The target is a bacterial DUF3791 domain-containing protein.

Target sequence: MRTNQEELEKFYIQSLDSDIINFLAEKQNMDTRLAMDIYYRSLLCKQVHNGENGIQYLDYKYLVEDLLENEEELFM

Starting nanobody (VHH), numbered sequentially along the chain: DVQLVESGGGLVQPGGSLRLSCAASGFTFSSYNMGWFRQAPGKEREFIGAIHWKSGSPYYAVSEKGRFTISRDNSKNTLYLQMNSLRPEDTAVYYCAAGASPPLGITPELYDYWGQGTLVTVSS

Predicted starting complex, target first:
């Protein structure tokens, strides 16, 4: 029961990661592997995986907007 | 002195619409994440959505089903919540909140200032 809920959360986070990466790649017209590298190095990714402030429960499109606005250095 | 005052709550029938307002004073309105929460009886305060402090774009909790729209009018220091297709489970006290810092999230602890709330009752 508790293990099943933990597995569901893990799948949710994995799906969220994928949605963020794909949307970032689409929005920035960049290769998906580059978007993946940027996302995995980001503070946003750390926050999502740590569940900081419940950030993982925000829509992935808004999370990508936040990444672009607050971590511009990753795109240099 | 910071004040957030919600208005526009009331009794509405299922399927109806309601627009809430939040009048803000005592801080630089355009520099804050401004958000809406609600609290149904016996439940924890639930994040609905907010206006991003930098972009001014609205963002919503994933659990929100697209029936609510958040907007702001900086010339009037006012935040709005348009609620459509209301259901009995939307019955709650609705709160306006303001957070100064950029960390995004859905937790009430991110928000420094709160209104007193306005009651929305959805009932036939």
């Amino acid at each position: 029961m508790r293990t099943n809920q933990e597995e569901l959360e893990k799948f949710y986070i994995q799906s969220l990661d994928s949605d963020i990466i794909n949307f970032l790649a689409e929005k920035q017209n960049m290769d998906t592997r580059l978007a993946m590298d940027i996302y995995y190095r980001s503070l946003l990714c750390k926050q999502v995986h740590n569940g900081e402030n419940g950030i993982q429960y925000l829509d992935y499109k808004y999370l990508v907007e936040d990444l672009l606005e607050n971590e511009e250095e990753l795109f240099m | 002195d910071v004040q957030l005052v919600e208005s526009g709550g009331g009794l509405v029938q299922p399927g109806g619409s309601l627009r809430l307002s939040c009048a803000a004073s005592g801080f630089t309105f355009s520099s804050y994440n401004m958000g809406w929460f609600r609290q149904a009886p016996g439940k924890e305060r639930e994040f609905i959505g907010a206006i991003h402090w930098k972009s001014g774009s609205p963002y919503y909790a994933v659990s929100e089903k697209g029936r609510f729209t958040i907007s702001r009018d900086n010339s009037k220091n006012t935040l709005y919540l348009q609620m459509n297709s209301l259901r009995p489970e939307d019955t709650a006290v609705y709160y306006c909140a303001a957070g100064a810092s950029p960390p995004l999230g859905i937790t009430p602890e991110l928000y420094d200032y709160w209104g007193q709330g306005t009651l929305v009752t959805v009932s036939s």

All structures and outcomes here were predicted by computer, and none was measured experimentally.

The first mutant, S57G+G105I, changed the binder's CDR2 and CDR3 loops. The starting design had no reliable pose, so neither old residue had assignable contacts. The mutant was a poorer predicted binder, and the start remained the best design so far. Its pose was also uncertain, leaving the decline unexplained.

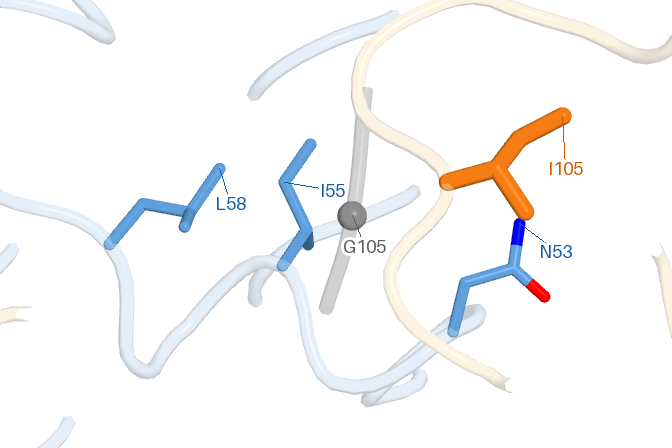
G105I near target Asn53, Ile55 and Leu58, with the old side chain gray, the new one orange and target residues blue. Dashes in these pictures mark polar contacts in a single prediction; some don't hold up in repeat predictions, and the text doesn't count them.

L104R+I106P replaced two aliphatic CDR3 residues of the start, again without known partners. It underperformed in silico and was dropped. No dependable pose emerged, though losing hydrophobic surface or stiffening the loop with proline may have contributed.

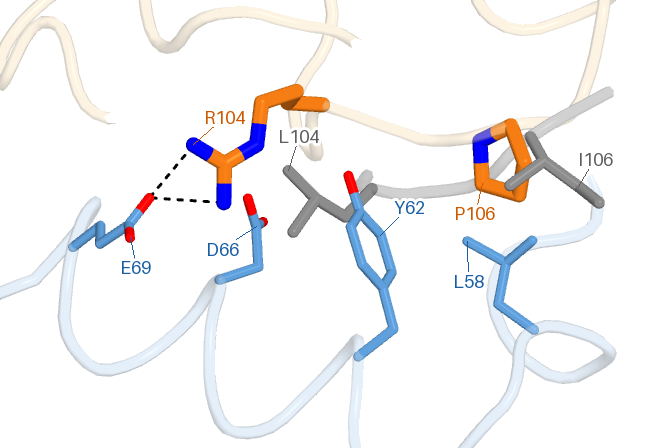
L104R+I106P, with the old binder laid onto the new pose, near target Leu58, Tyr62, Asp66 and Glu69.

P102K+P103R exchanged two CDR3 prolines, whose contacts were likewise unknown, for basic residues. The pair was predicted to boost binding and was carried forward. The binder now had a definable pose, in which Lys102 held no steady contact and Arg103 only grazed target Asn53. These contacts explain little, but a freer backbone or attraction to the acidic target could have helped.

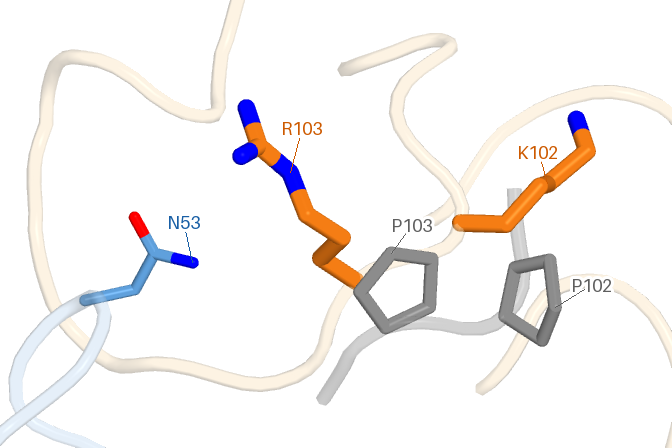
P102K+P103R beside target Asn53.

L104Y+G105N altered binder Leu104, which rested against target Ile55, Tyr62 and Asp66, and Gly105, which brushed target Asn53, Ile55 and Leu58. The result was a far poorer predicted binder than the best design so far and was discarded. The pose became uncertain, perhaps because two larger, more polar residues crowded a close-fitting loop.

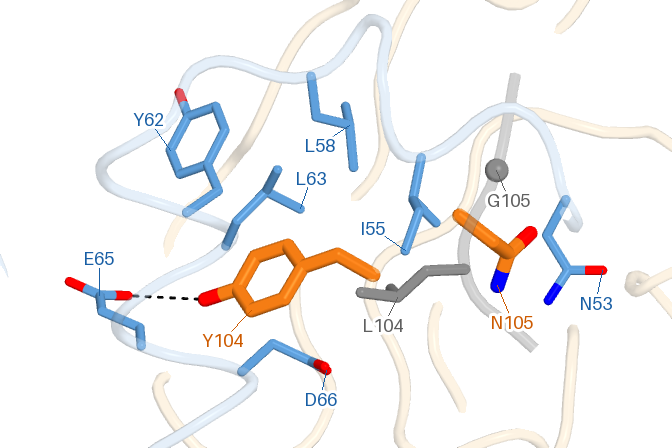
L104Y+G105N among target Asn53, Ile55, Leu58, Tyr62 and Asp66.

In H52R+T107D, the outgoing CDR2 histidine lightly touched target Tyr62, and the CDR3 threonine lay against target Asn53. This mutant outperformed the best design so far in silico and replaced it. Binder Arg52 formed a salt bridge with target Glu65, hydrogen-bonded to the Tyr62 backbone and leaned on Glu69. Binder Asp107 stayed against target Asn53 and added a bond between their backbones. Elsewhere, binder Lys54 and Ser55 engaged target Glu69, with Lys54 also reaching Glu72, while binder Val62 left target Tyr57. A long cationic side chain plausibly suited the acidic helix, although neither mutation was tested alone.

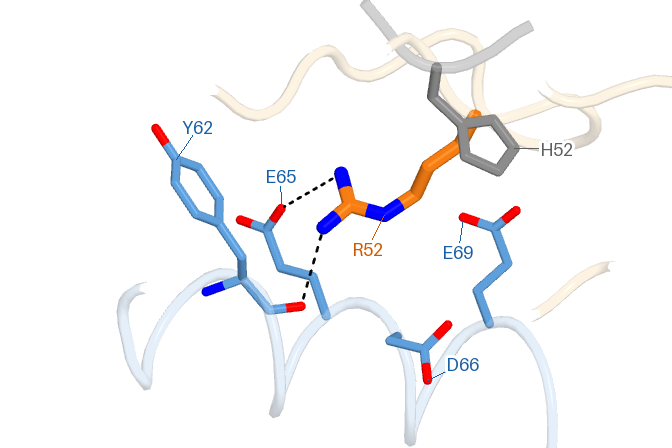
H52R beside target Tyr62, Glu65, Asp66 and Glu69.

R103I+G105Q came next. By now binder Arg103 hydrogen-bonded to target Gln47 and formed salt bridges with Asp66 and Glu71, while Gly105 still skimmed the target's Asn53 loop. The pair was expected to hurt severely and was not kept. The binder could no longer be placed reliably, possibly through loss of the charge pairs or crowding by glutamine.

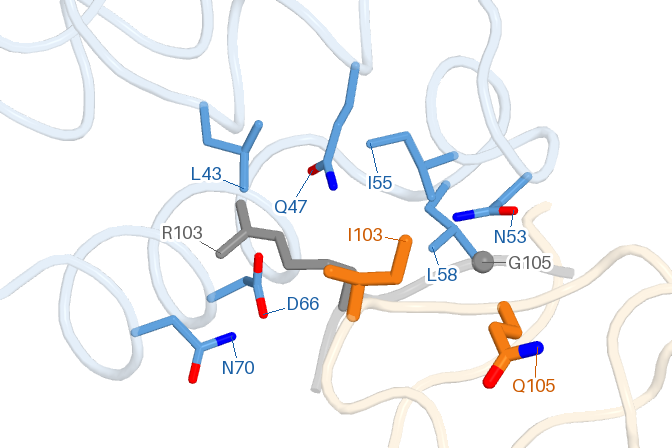
R103I+G105Q near target Gln47, Asn53, Asp66 and Asn70.

L110A shortened a CDR3 leucine that sat against target Asn53. It was expected to help and joined the design. Alanine kept that contact. Binder Arg103 settled against target Asn70 and Glu71, binder Val62 met target Leu58, and binder Leu104 left target Ile55. Removing bulk may have let the loop seat more comfortably.

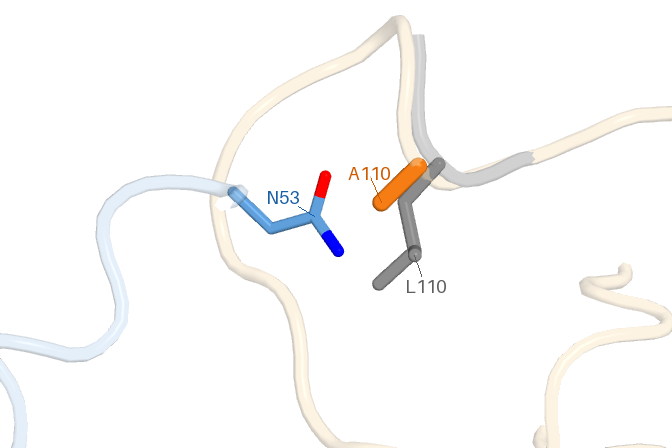
L110A beside target Asn53.

L104R put a charge in place of the binder leucine nestled among target Leu58, Tyr62, Leu63 and Asp66. It was predicted to diminish binding sharply, so leucine stayed. The pose shifted, and the arginine reached target Leu44, Gln47 and Ile55 and paired with Asp66 and Glu71. Binder Arg52 gained other contacts but lost its bond to the target Tyr62 backbone. New salt bridges apparently could not make up for vacating the hydrophobic patch.

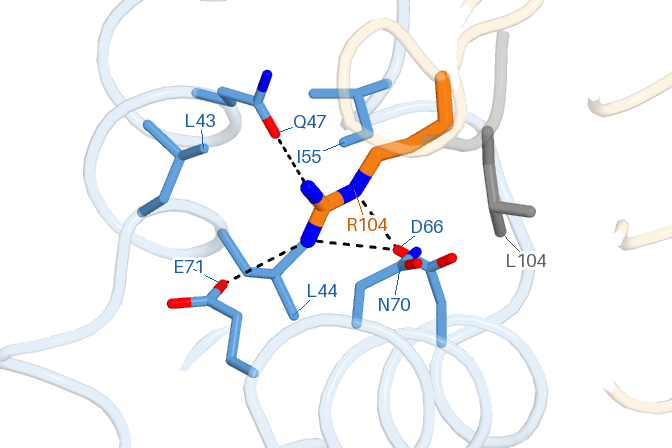
L104R among target Leu44, Gln47, Ile55, Asp66 and Glu71.

R52K+G105T changed binder Arg52, which held target Glu65 and the Tyr62 backbone, and Gly105, which scarcely reached target Asn53 and Ile55. The mutant was a better predicted binder and became the best design so far. Lys52 formed salt bridges with target Glu65 and Glu69, and Thr105 lay against target Asn53 and hydrogen-bonded to its backbone. Binder Ile106 gained contact with target Tyr57, while binder Lys54 and Ser55 released their glutamate partners. The gain could reflect the lysine's charge pairing, the threonine's hold on the target loop, or both.

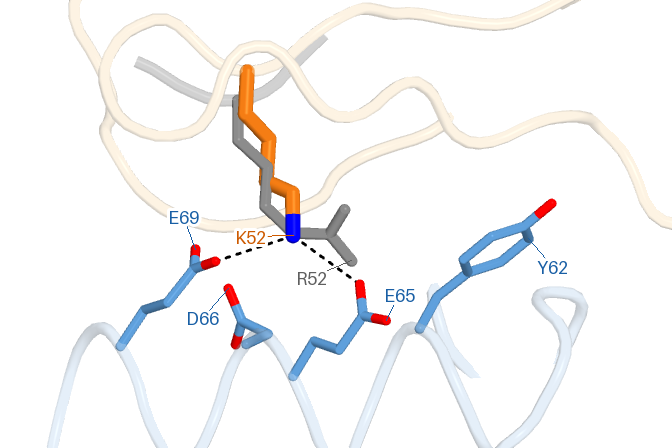
R52K beside target Tyr62, Glu65, Asp66 and Glu69.

K52I+T105V made both of those binder residues nonpolar, removing the amine that met target Glu65 and Glu69 and the hydroxyl near target Asn53. It underperformed badly in silico and was set aside. No trustworthy pose remained. Valine is shaped much like threonine, so the loss suggests that polar chemistry mattered at one or both sites.

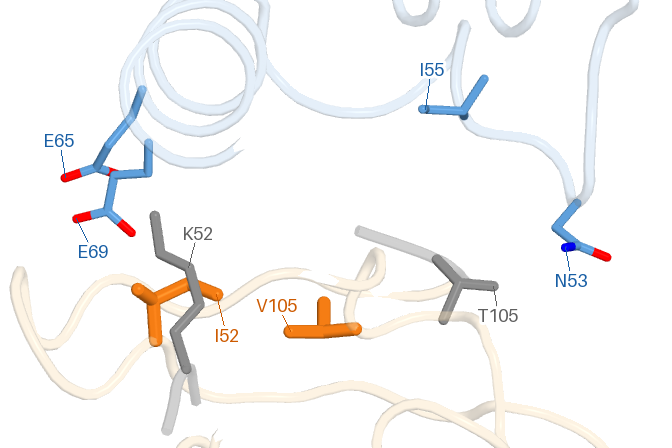
K52I+T105V near target Asn53, Ile55, Glu65 and Glu69.

Y59E+L104V changed two binder residues that both covered target Leu58 and Tyr62. Leu104 also touched target Leu63 and Asp66, hydrogen-bonding to the latter through its own backbone. This much poorer predicted binder was dropped. Its pose was unresolved, but valine may have been too short for the patch, and glutamate brought negative charge toward an already acidic surface.

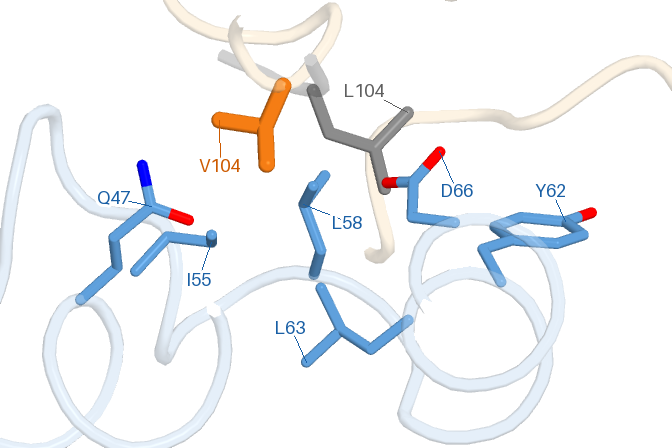
L104V among target Leu58, Tyr62, Leu63 and Asp66.

R103H+T105G replaced the binder arginine paired with target Asp66 and Glu71 and the threonine bonded to target Asn53. The mutations were predicted to diminish binding greatly, and neither was kept. His103 rested on target Leu43 without the salt bridges, and Gly105 merely brushed Asn53. CDR2 gained some contacts, but binder Lys52 lost target Glu65 and binder Leu104 lost target Leu63. Histidine, shorter and mostly neutral, probably could not stand in for arginine, though the missing threonine may also have counted.

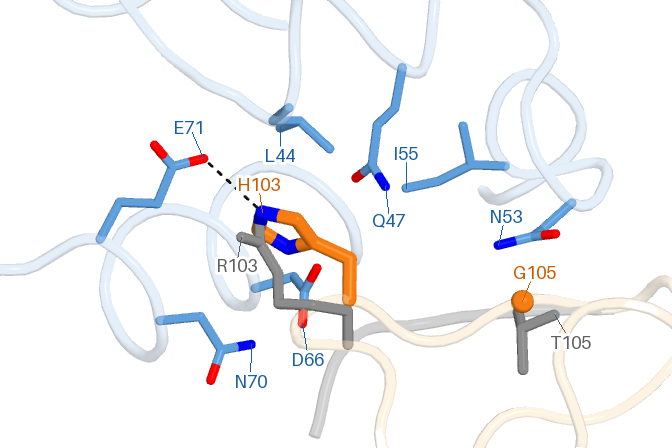
R103H+T105G near target Gln47, Asn53, Asp66 and Glu71.

L104Y+I106N changed binder Leu104, on the hydrophobic patch, and Ile106, which lay across target Gly54, Tyr57 and Leu58 and shared a backbone hydrogen bond with Asn53. The pair was expected to hurt considerably and was rejected. There was no credible pose to inspect. Tyrosine may have been too bulky, and asparagine too polar for the surface that isoleucine had covered.

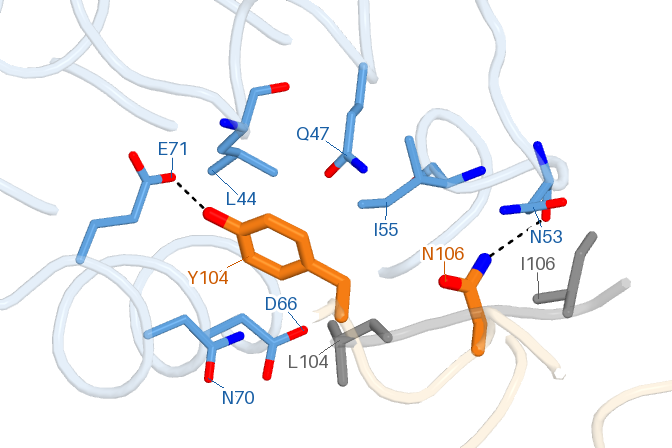
L104Y+I106N near target Gln47, Asn53, Ile55 and Asp66.

P58Y replaced a CDR2 proline that made only glancing contact with target Tyr62. It underperformed by a wide margin in silico, so proline remained. Tyrosine touched the same residue just as lightly, while binder Lys52 lost its salt bridge to target Glu65. The proline may have mattered by shaping CDR2, a role that its own contacts would not reveal.

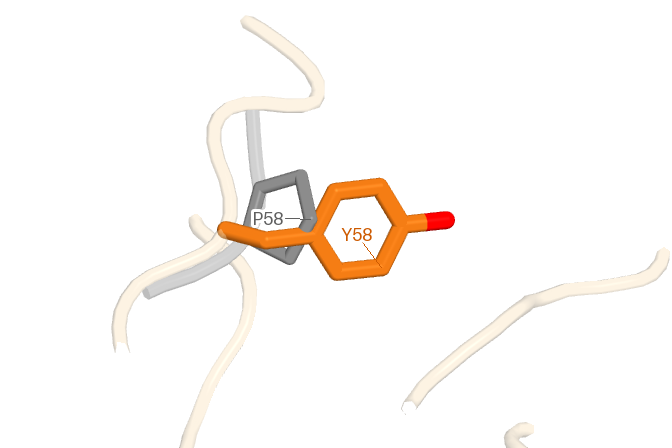
P58Y, with no target residue close enough to be drawn.

R103V+D107N removed two binder charges, the arginine lying against target Asp66, Asn70 and Glu71 and the aspartate against target Asn53. The mutant was a far poorer predicted binder and went no further. Asn107 kept its contact, but Val103 only skimmed target Asn53. Binder Phe47 and Tyr60 gained contacts, yet binder Lys52 lost target Glu65, and binder Leu104 lost target Tyr62 and Leu63. Removing the arginine anchor may have unsettled its neighbours.

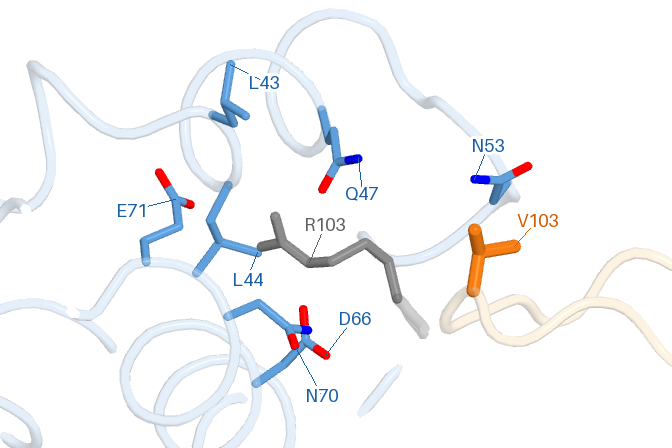
R103V near target Asn53, Asp66, Asn70 and Glu71.

K102G removed a CDR3 side chain that just reached target Asp66 and Asn70. Predicted binding was essentially unchanged, and the best design so far kept its lysine. Glycine made no lasting contact, so the lysine side chain probably contributed little.

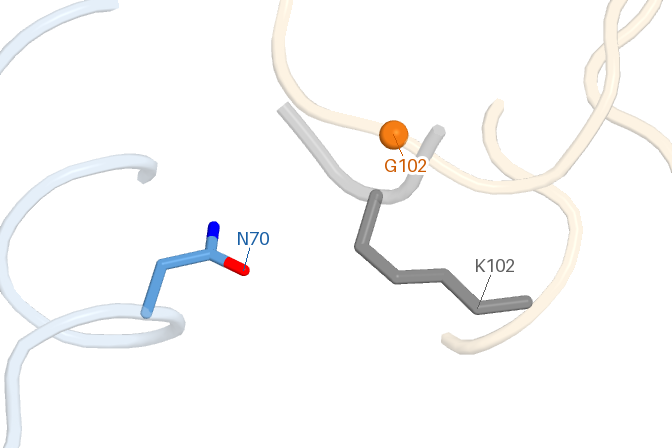
K102G beside target Asn70.

Y59W+L104K again changed the two binder residues covering target Leu58 and Tyr62. It was predicted to diminish binding steeply and was not adopted. The pose was too uncertain to read. Lysine likely suited the hydrophobic patch as poorly as arginine had, though tryptophan's bulk could have added to the cost.

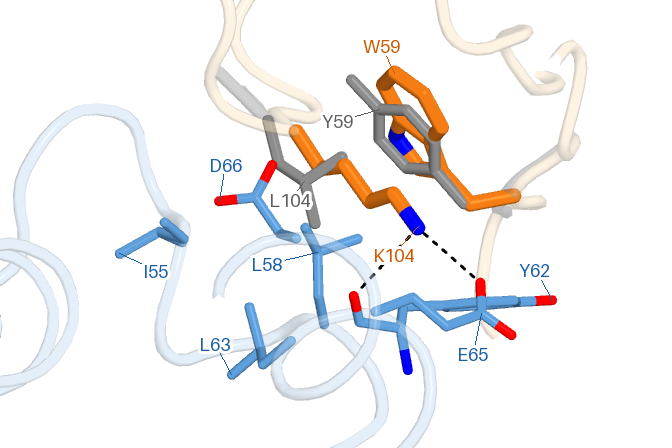
Y59W+L104K among target Leu58, Tyr62, Leu63 and Asp66.

R103N+L104Y replaced the binder arginine that bridged target Asp66 and Glu71, along with the adjacent leucine on target Leu58, Tyr62 and Leu63. It underperformed heavily in silico, leaving the best design so far unchanged. No clear pose formed. Asparagine cannot make salt bridges, and tyrosine may again have fitted the leucine's site poorly.

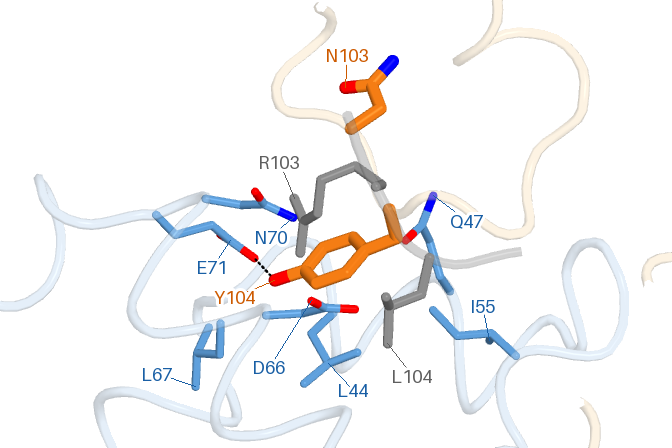
R103N+L104Y near target Gln47, Asp66, Asn70 and Glu71.

The best design overall carried H52K+P102K+P103R+G105T+T107D+L110A. It was a far better predicted binder than the start, and its interface was modelled with moderate confidence.

Final sequence: DVQLVESGGGLVQPGGSLRLSCAASGFTFSSYNMGWFRQAPGKEREFIGAIKWKSGSPYYAVSEKGRFTISRDNSKNTLYLQMNSLRPEDTAVYYCAAGASKRLTIDPEAYDYWGQGTLVTVSS

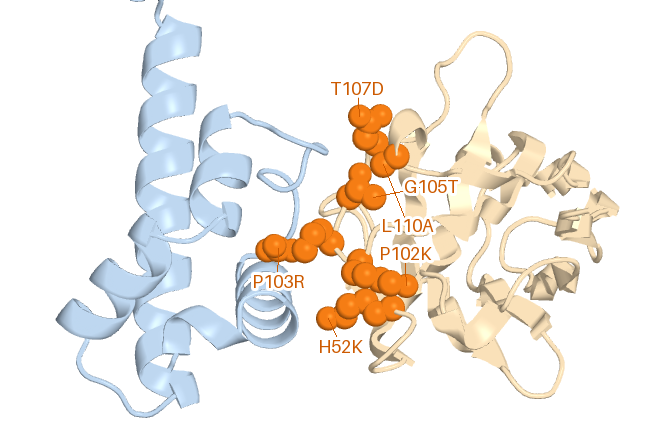
The whole final complex, with the target pale blue, the binder pale orange and side chains that differ from the start as orange spheres.

The predictions favored a binder that covers the target's hydrophobic patch and places positive charges on the acidic residues around it. At the centre, they favored binder Leu104 against target Leu58, Tyr62 and Leu63, supported by aromatic Tyr59 and aliphatic Ile106 on the binder. Around this, they favored long basic side chains, with binder Lys52 meeting target Glu65 and Glu69 and binder Arg103 meeting target Asp66 and Glu71. Along the target's Asn53 loop, the preferred binder had a small hydrogen-bonding Thr105, a backbone bond from Ile106, Asp107 in contact and a compact Ala110. Binder Pro58 was worth keeping despite its slight contact, whereas position 102 tolerated glycine.

The predictions disfavored charged, bulkier or shorter residues at binder position 104, uncharged replacements for Arg103, nonpolar residues at 52 and 105, and tyrosine at 58. Mutants that replaced Tyr59 or Ile106 also lost ground. Most of these preferences rest on paired mutations, so the firmest are those tested alone: leucine over arginine at 104, proline over tyrosine at 58, and alanine over leucine at 110.